Q: The target is a HicB family antitoxin from Pseudomonadaceae: MSRRALASVASDQEVAVPYQVSLSPEVAEAVRTSIDHSKQSWPEWVDLAISRLMRESKEERENLLADPKPGSRSGKQTLSFRIYPSTLQQIRQLAKENRSNMHTVLSHAFFMHALSTDLSA

The starting binder is a nanobody: QVQLVESGGGLVQAGGSLRLSCAASGRISRILFMGWFRQAQGKEREFVATILFSSGSTYYTNSVKGRFTISRDDATNTVYLQMNSLKPEDTAIYYCAARVSPPSPGSTRVGVKFYWGQGTQVTVSS

A model of the two together, with the target as the first chain:
Amino acid sequence: MSRRALASVASDQEVAVPYQVSLSPEVAEAVRTSIDHSKQSWPEWVDLAISRLMRESKEERENLLADPKPGSRSGKQTLSFRIYPSTLQQIRQLAKENRSNMHTVLSHAFFMHALSTDLSA
Amino acid sequence: QVQLVESGGGLVQAGGSLRLSCAASGRISRILFMGWFRQAQGKEREFVATILFSSGSTYYTNSVKGRFTISRDDATNTVYLQMNSLKPEDTAIYYCAARVSPPSPGSTRVGVKFYWGQGTQVTVSS
Repeated sequence: MSRRALASVASDQEVAVPYQVSLSPEVAEAVRTSIDHSKQSWPEWVDLAISRLMRESKEERENLLADPKPGSRSGKQTLSFRIYPSTLQQIRQLAKENRSNMHTVLSHAFFMHALSTDLSA
Repeated sequence: QVQLVESGGGLVQAGGSLRLSCAASGRISRILFMGWFRQAQGKEREFVATILFSSGSTYYTNSVKGRFTISRDDATNTVYLQMNSLKPEDTAIYYCAARVSPPSPGSTRVGVKFYWGQGTQVTVSS
């Protein structure tokens, strides 16, 4: 039996599920622009954004995520997308481990990834 | 049609402080956020800090968090970067940048624009 074959099958079979989050207009604009330019699917884009955050050390993630990101007072934009369940579990765990919340994790991860891709473009 | 004027760069000893300023003028009503990026010799330009105009929320790259503070004066549309506890690795050209929204709802401009300042050199000596 091949571990490569099993890992490939498991990776190919994860089915993305609907998810939505309300973000500040600035973050939502940056995210929409980034995914449009990347030509990636939403589940792939979100997974890369979380992976970028995971490259930080545990201490650096904790310091970053201790900065809460409340929604915009002038209004929120709802961002609807599909996400892999494994990515969603990672986000929940990051929020719990860093005494944070889903919105704060998503705001940091999404904005940082979007800005990174804009500079590369 | 946004013009950015940077100031405040210079030479400073390690452990010192500098404050960078960036004044925005022109069609400023569509600015979504302003921030600072930097480019050290031989490296790619990297994000440093931003401030979102609608909420006032701030974002920092990890290497500067706790040492740098971005702030905004709404009355003058000027953004500041207070740089404390400077290190030699902070040496770079610092660029002010502004992100603007599209001119009309539903339209997509070719490339969402960043407007960039000319850059200001920050040099931190041992």

Where does it sit?

A: Against helices carrying target Glu26, Thr33, Phe111 and Leu115, and a loop around Lys69. Numbering is sequential along each chain, not an antibody scheme. Every structure and effect on binding here comes from computation, not experiment.

Q: F33Y/F114N replaces binder Phe33, which contacts target Glu26, Phe111 and Leu115, and binder Phe114, which grazes target Leu115 and Asp118. Is predicted binding lower or higher?

A: Much lower, with no reliable pose. A hydroxyl may suit that hydrophobic patch poorly, but either mutation could be responsible.

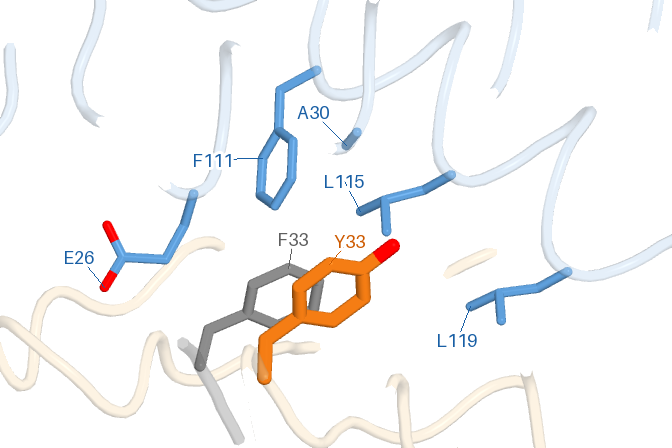
F33Y near target Phe111 and Leu115, with the old side chain gray, the new orange and target residues blue. Each close-up shows one of several predicted models, with close polar atoms joined by dashes; the text follows the consensus of the predictions, so the two can differ.

Q: In CDR2, Thr58 has a backbone hydrogen bond with target Lys69, while Tyr59 contacts target Val27, Lys69, His108 and Phe111. What's the predicted effect of T58V/Y59F?

A: Negative. Both mutations remove hydroxyls, but the pose is too uncertain to explain the loss.

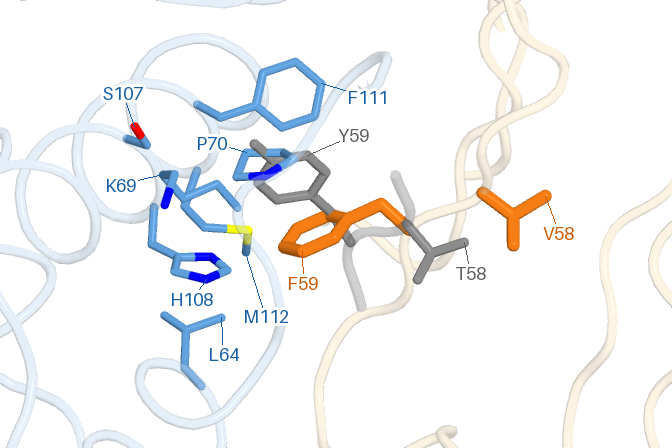
T58V/Y59F near target Lys69, His108 and Phe111.

Q: Binder Ser54 hydrogen-bonds to target Glu26, and binder Val112 touches target Thr33. Is S54N/V112S expected to bind less well than the start?

A: No, better, so it carries forward. Asn54 contacts target Pro25 and Glu26, while Ser112 hydrogen-bonds to target Glu29 and Thr33. Serine plausibly suits that polar surface better than valine.

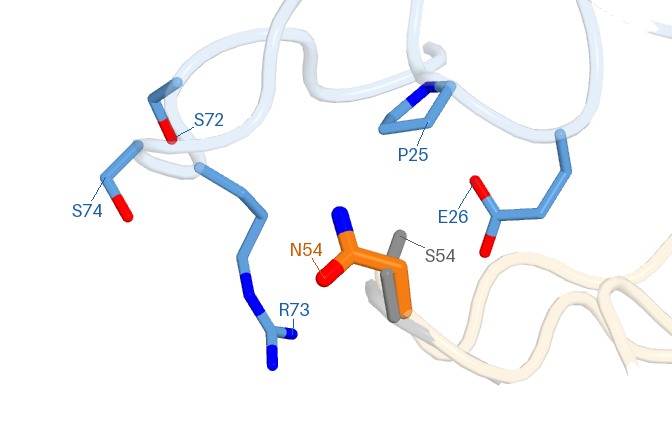
S54N near target Pro25 and Glu26.

Q: Binder Leu52 rests against target Glu26 and Phe111; binder Gly56 has no stable contact. Does L52I/G56Y lower or raise predicted binding?

A: Neither appreciably, so it is dropped. Isoleucine keeps the same partners, and tyrosine finds no lasting one.

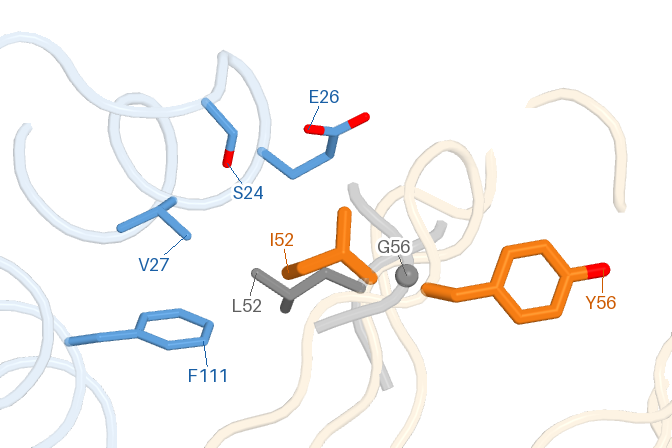
L52I/G56Y near target Glu26 and Phe111.

Q: Arg99 in CDR3 now only brushes target Ala30 and Thr33. What's the computed effect of R99F?

A: Positive, and it is kept. Phe99 lies against target Glu29, Ala30 and Thr33, its ring probably covering the helix surface beside the small alanine better than flexible arginine does.

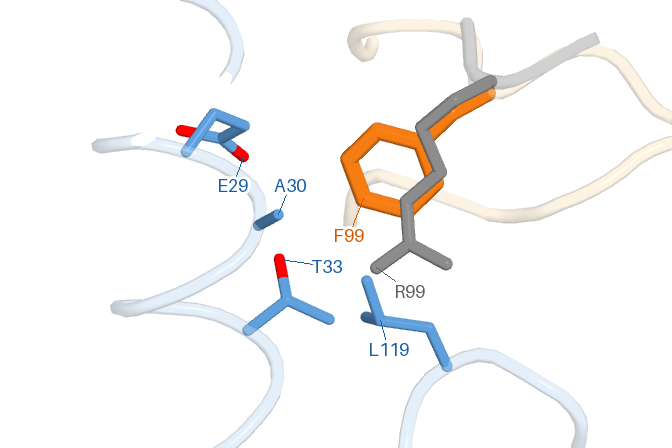
R99F near target Glu29, Ala30 and Thr33.

Q: F99Y adds a hydroxyl to that ring. Is this mutant predicted to bind less well than the best design so far?

A: No, about as well; Phe99 stays. Tyrosine hydrogen-bonds to target Asp118 but loses Glu29 and Thr33, apparently an even trade.

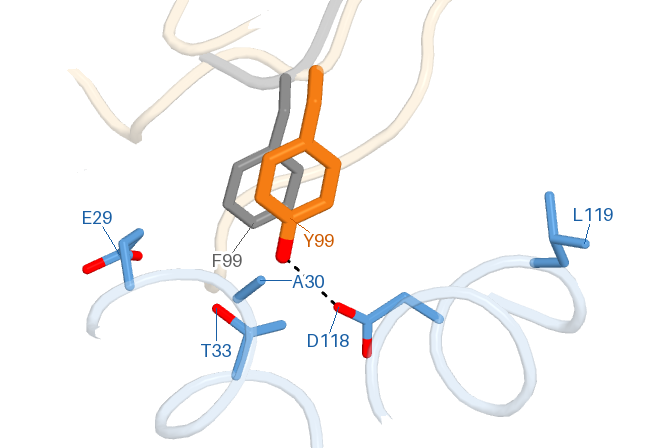
F99Y near target Ala30 and Asp118.

Q: Binder Asn54 touches target Glu26 and shares a backbone hydrogen bond with it. Is modelled binding lower or higher after the reversion N54S?

A: Essentially the same, so Asn54 stays. Serine also bonds to Glu26. This suggests V112S supplies the earlier pair's gain.

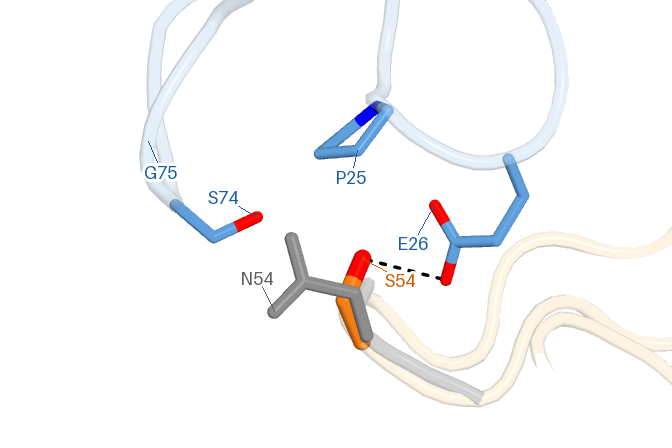
N54S near target Pro25 and Glu26.

Q: Phe33 in CDR1 now contacts target Ala30, Phe111 and Leu115. What does F33I do to predicted binding?

A: It weakens it. Isoleucine reaches target Glu26 and Phe111 but loses Ala30 and Leu115, probably lacking the ring's span.

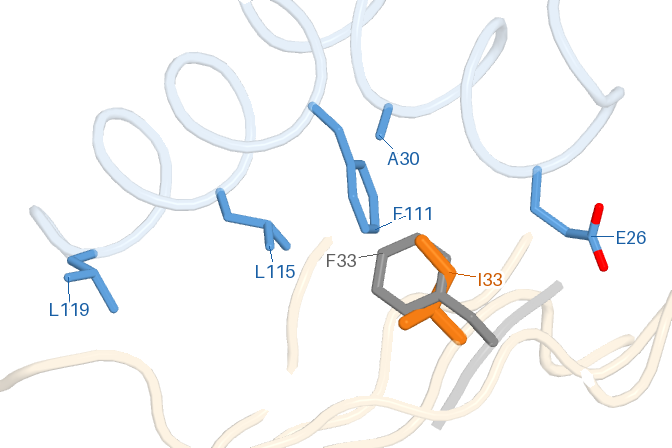
F33I near target Ala30, Phe111 and Leu115.

Q: Binder Tyr59 lies against target Lys69, His108, Phe111 and Met112. Is Y59P expected to bind less well?

A: No, about equally; Tyr59 stays. Proline keeps only Phe111, but new contacts from neighboring binder residues to target Pro70 and Gly71 may compensate.

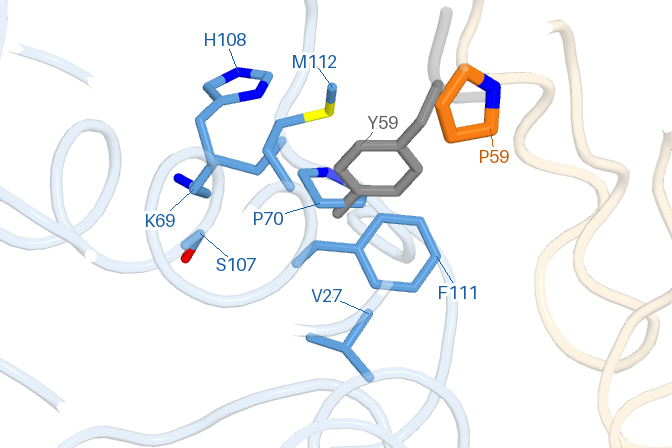
Y59P near target Pro70, His108 and Phe111.

Q: Binder Thr50 makes only glancing contact with target Phe111 and Leu115. Is predicted binding lower or higher after T50E?

A: Far lower, and the binder cannot be placed confidently. Burying a charge beside those hydrophobic residues is the likely cost.

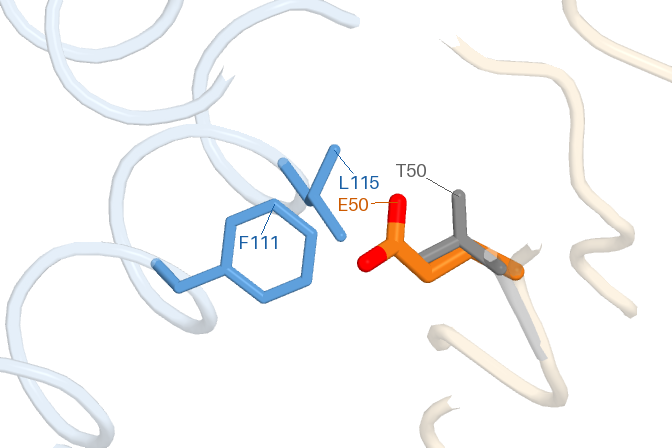
T50E near target Phe111 and Leu115.

Q: Binder Leu52 contacts target Glu26 and Phe111, and binder Ser55 has a backbone hydrogen bond with Glu26. What's the computed effect of L52F/S55D?

A: Strongly positive, making this the best design so far. The pose shifts, giving up backbone bonds to target Glu26. Phe52 adds target Pro70 and Gly71, while Asp55 touches target Ser72 and hydrogen-bonds to Arg73's backbone. Together they seem to anchor that loop.

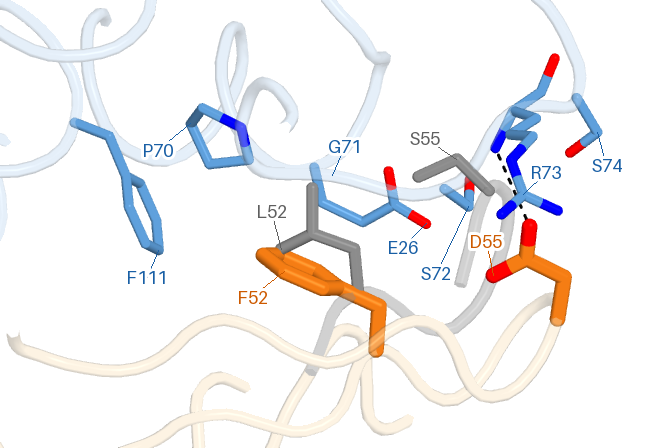
L52F/S55D near target Pro70, Gly71, Ser72 and Arg73.

Q: Binder Tyr59 now contacts target Pro70, Phe111 and Met112 and hydrogen-bonds to His108. Is Y59V predicted to bind less well?

A: Yes, less well. Valine keeps only Pro70 and Phe111. Unlike the earlier proline, it costs a His108 hydrogen bond and brings no new contacts around Pro70, which may explain the difference.

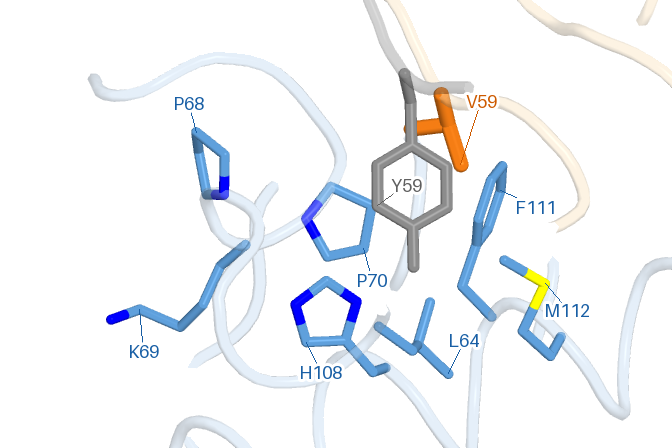
Y59V near target Pro70, His108 and Met112.

Q: F52L/F99R reverts two binder rings, one touching target Glu26, Pro70, Gly71 and Phe111, the other Glu29, Ala30 and Thr33. Does modelled binding fall or rise?

A: It falls sharply, and the pose shifts. Leu52 loses the loop. Arg99 hydrogen-bonds to target Thr33 and forms a salt bridge with Asp118, apparently too little to replace the lost packing.

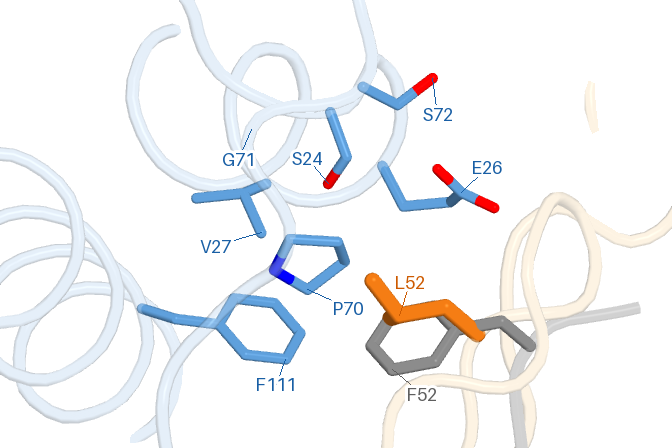
F52L near target Pro70, Gly71 and Phe111.

Q: Binder Leu32 and Ser112 both touch target Glu29, the serine with a hydrogen bond. What's the predicted effect of L32K/S112Q?

A: Negative. Despite its opposite charge, Lys32 only skims target Glu26 and Glu29, and Gln112 has no steady partner. Losing hold of Glu29 probably matters, though neither mutation is isolated.

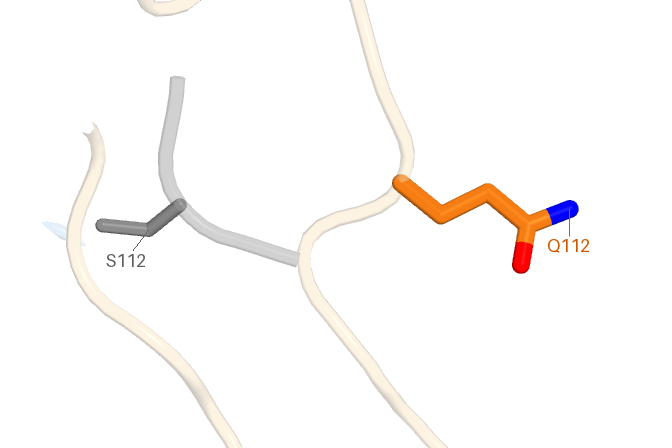
S112Q, with the old binder laid onto the new pose and no target residue close enough to draw.

Q: Binder Asp55 holds target Ser72 and Arg73, and binder Phe99 covers target Glu29, Ala30 and Thr33. Is D55S/F99L expected to bind less well?

A: Yes. Ser55 loses steady contact with the loop, and the smaller Leu99 misses Thr33. Either loss could contribute.

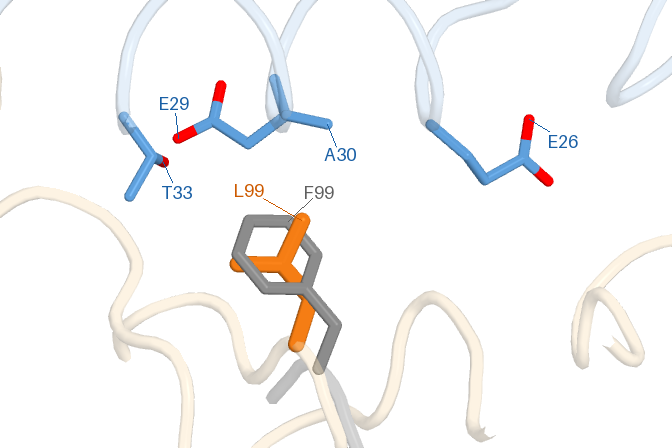
F99L near target Glu29, Ala30 and Thr33.

Q: Which design is best overall?

A: The L52F/S54N/S55D/R99F/V112S mutant, with a confidently modelled interface and far better predicted binding than the start: QVQLVESGGGLVQAGGSLRLSCAASGRISRILFMGWFRQAQGKEREFVATIFFNDGSTYYTNSVKGRFTISRDDATNTVYLQMNSLKPEDTAIYYCAAFVSPPSPGSTRVGSKFYWGQGTQVTVSS

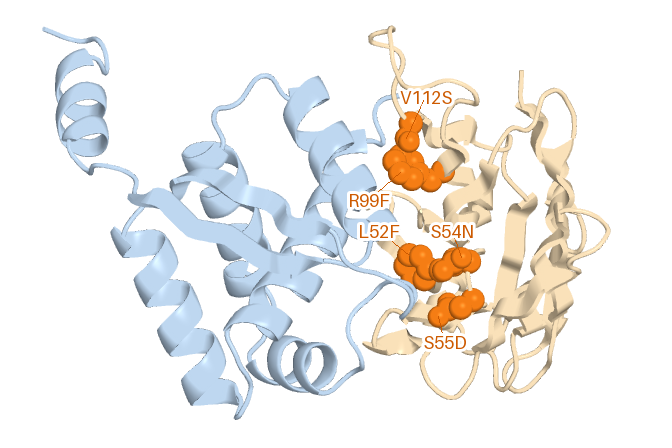
The final complex, target pale blue and binder pale orange, with side chains that differ from the start as orange spheres.

Q: What does this target want from a binder?

A: The predictions favor aromatic rings at the center. Binder Phe33 spans target Ala30, Phe111 and Leu115; binder Phe52 bridges target Phe111 and Pro70; and phenylalanine or tyrosine at binder position 99 covers target Ala30. In the final pose, binder position 59 favors tyrosine, which reaches target His108, over valine.

Around these, they favor short hydrogen-bonding side chains: binder Asp55 at the target's Arg73 backbone and binder Ser112 at target Glu29. Like Phe52, both are supported only by paired mutations. Binder position 54 accepts serine or asparagine, at least before the pose shifts. Framework Phe37, Phe47 and Trp116 cover target Leu115 and Leu119, though their contribution is untested.

The predictions argue against glutamate at binder position 50, beside the hydrophobic patch, against trading the central rings for smaller aliphatic side chains, and against counting on charge pairing to replace close packing.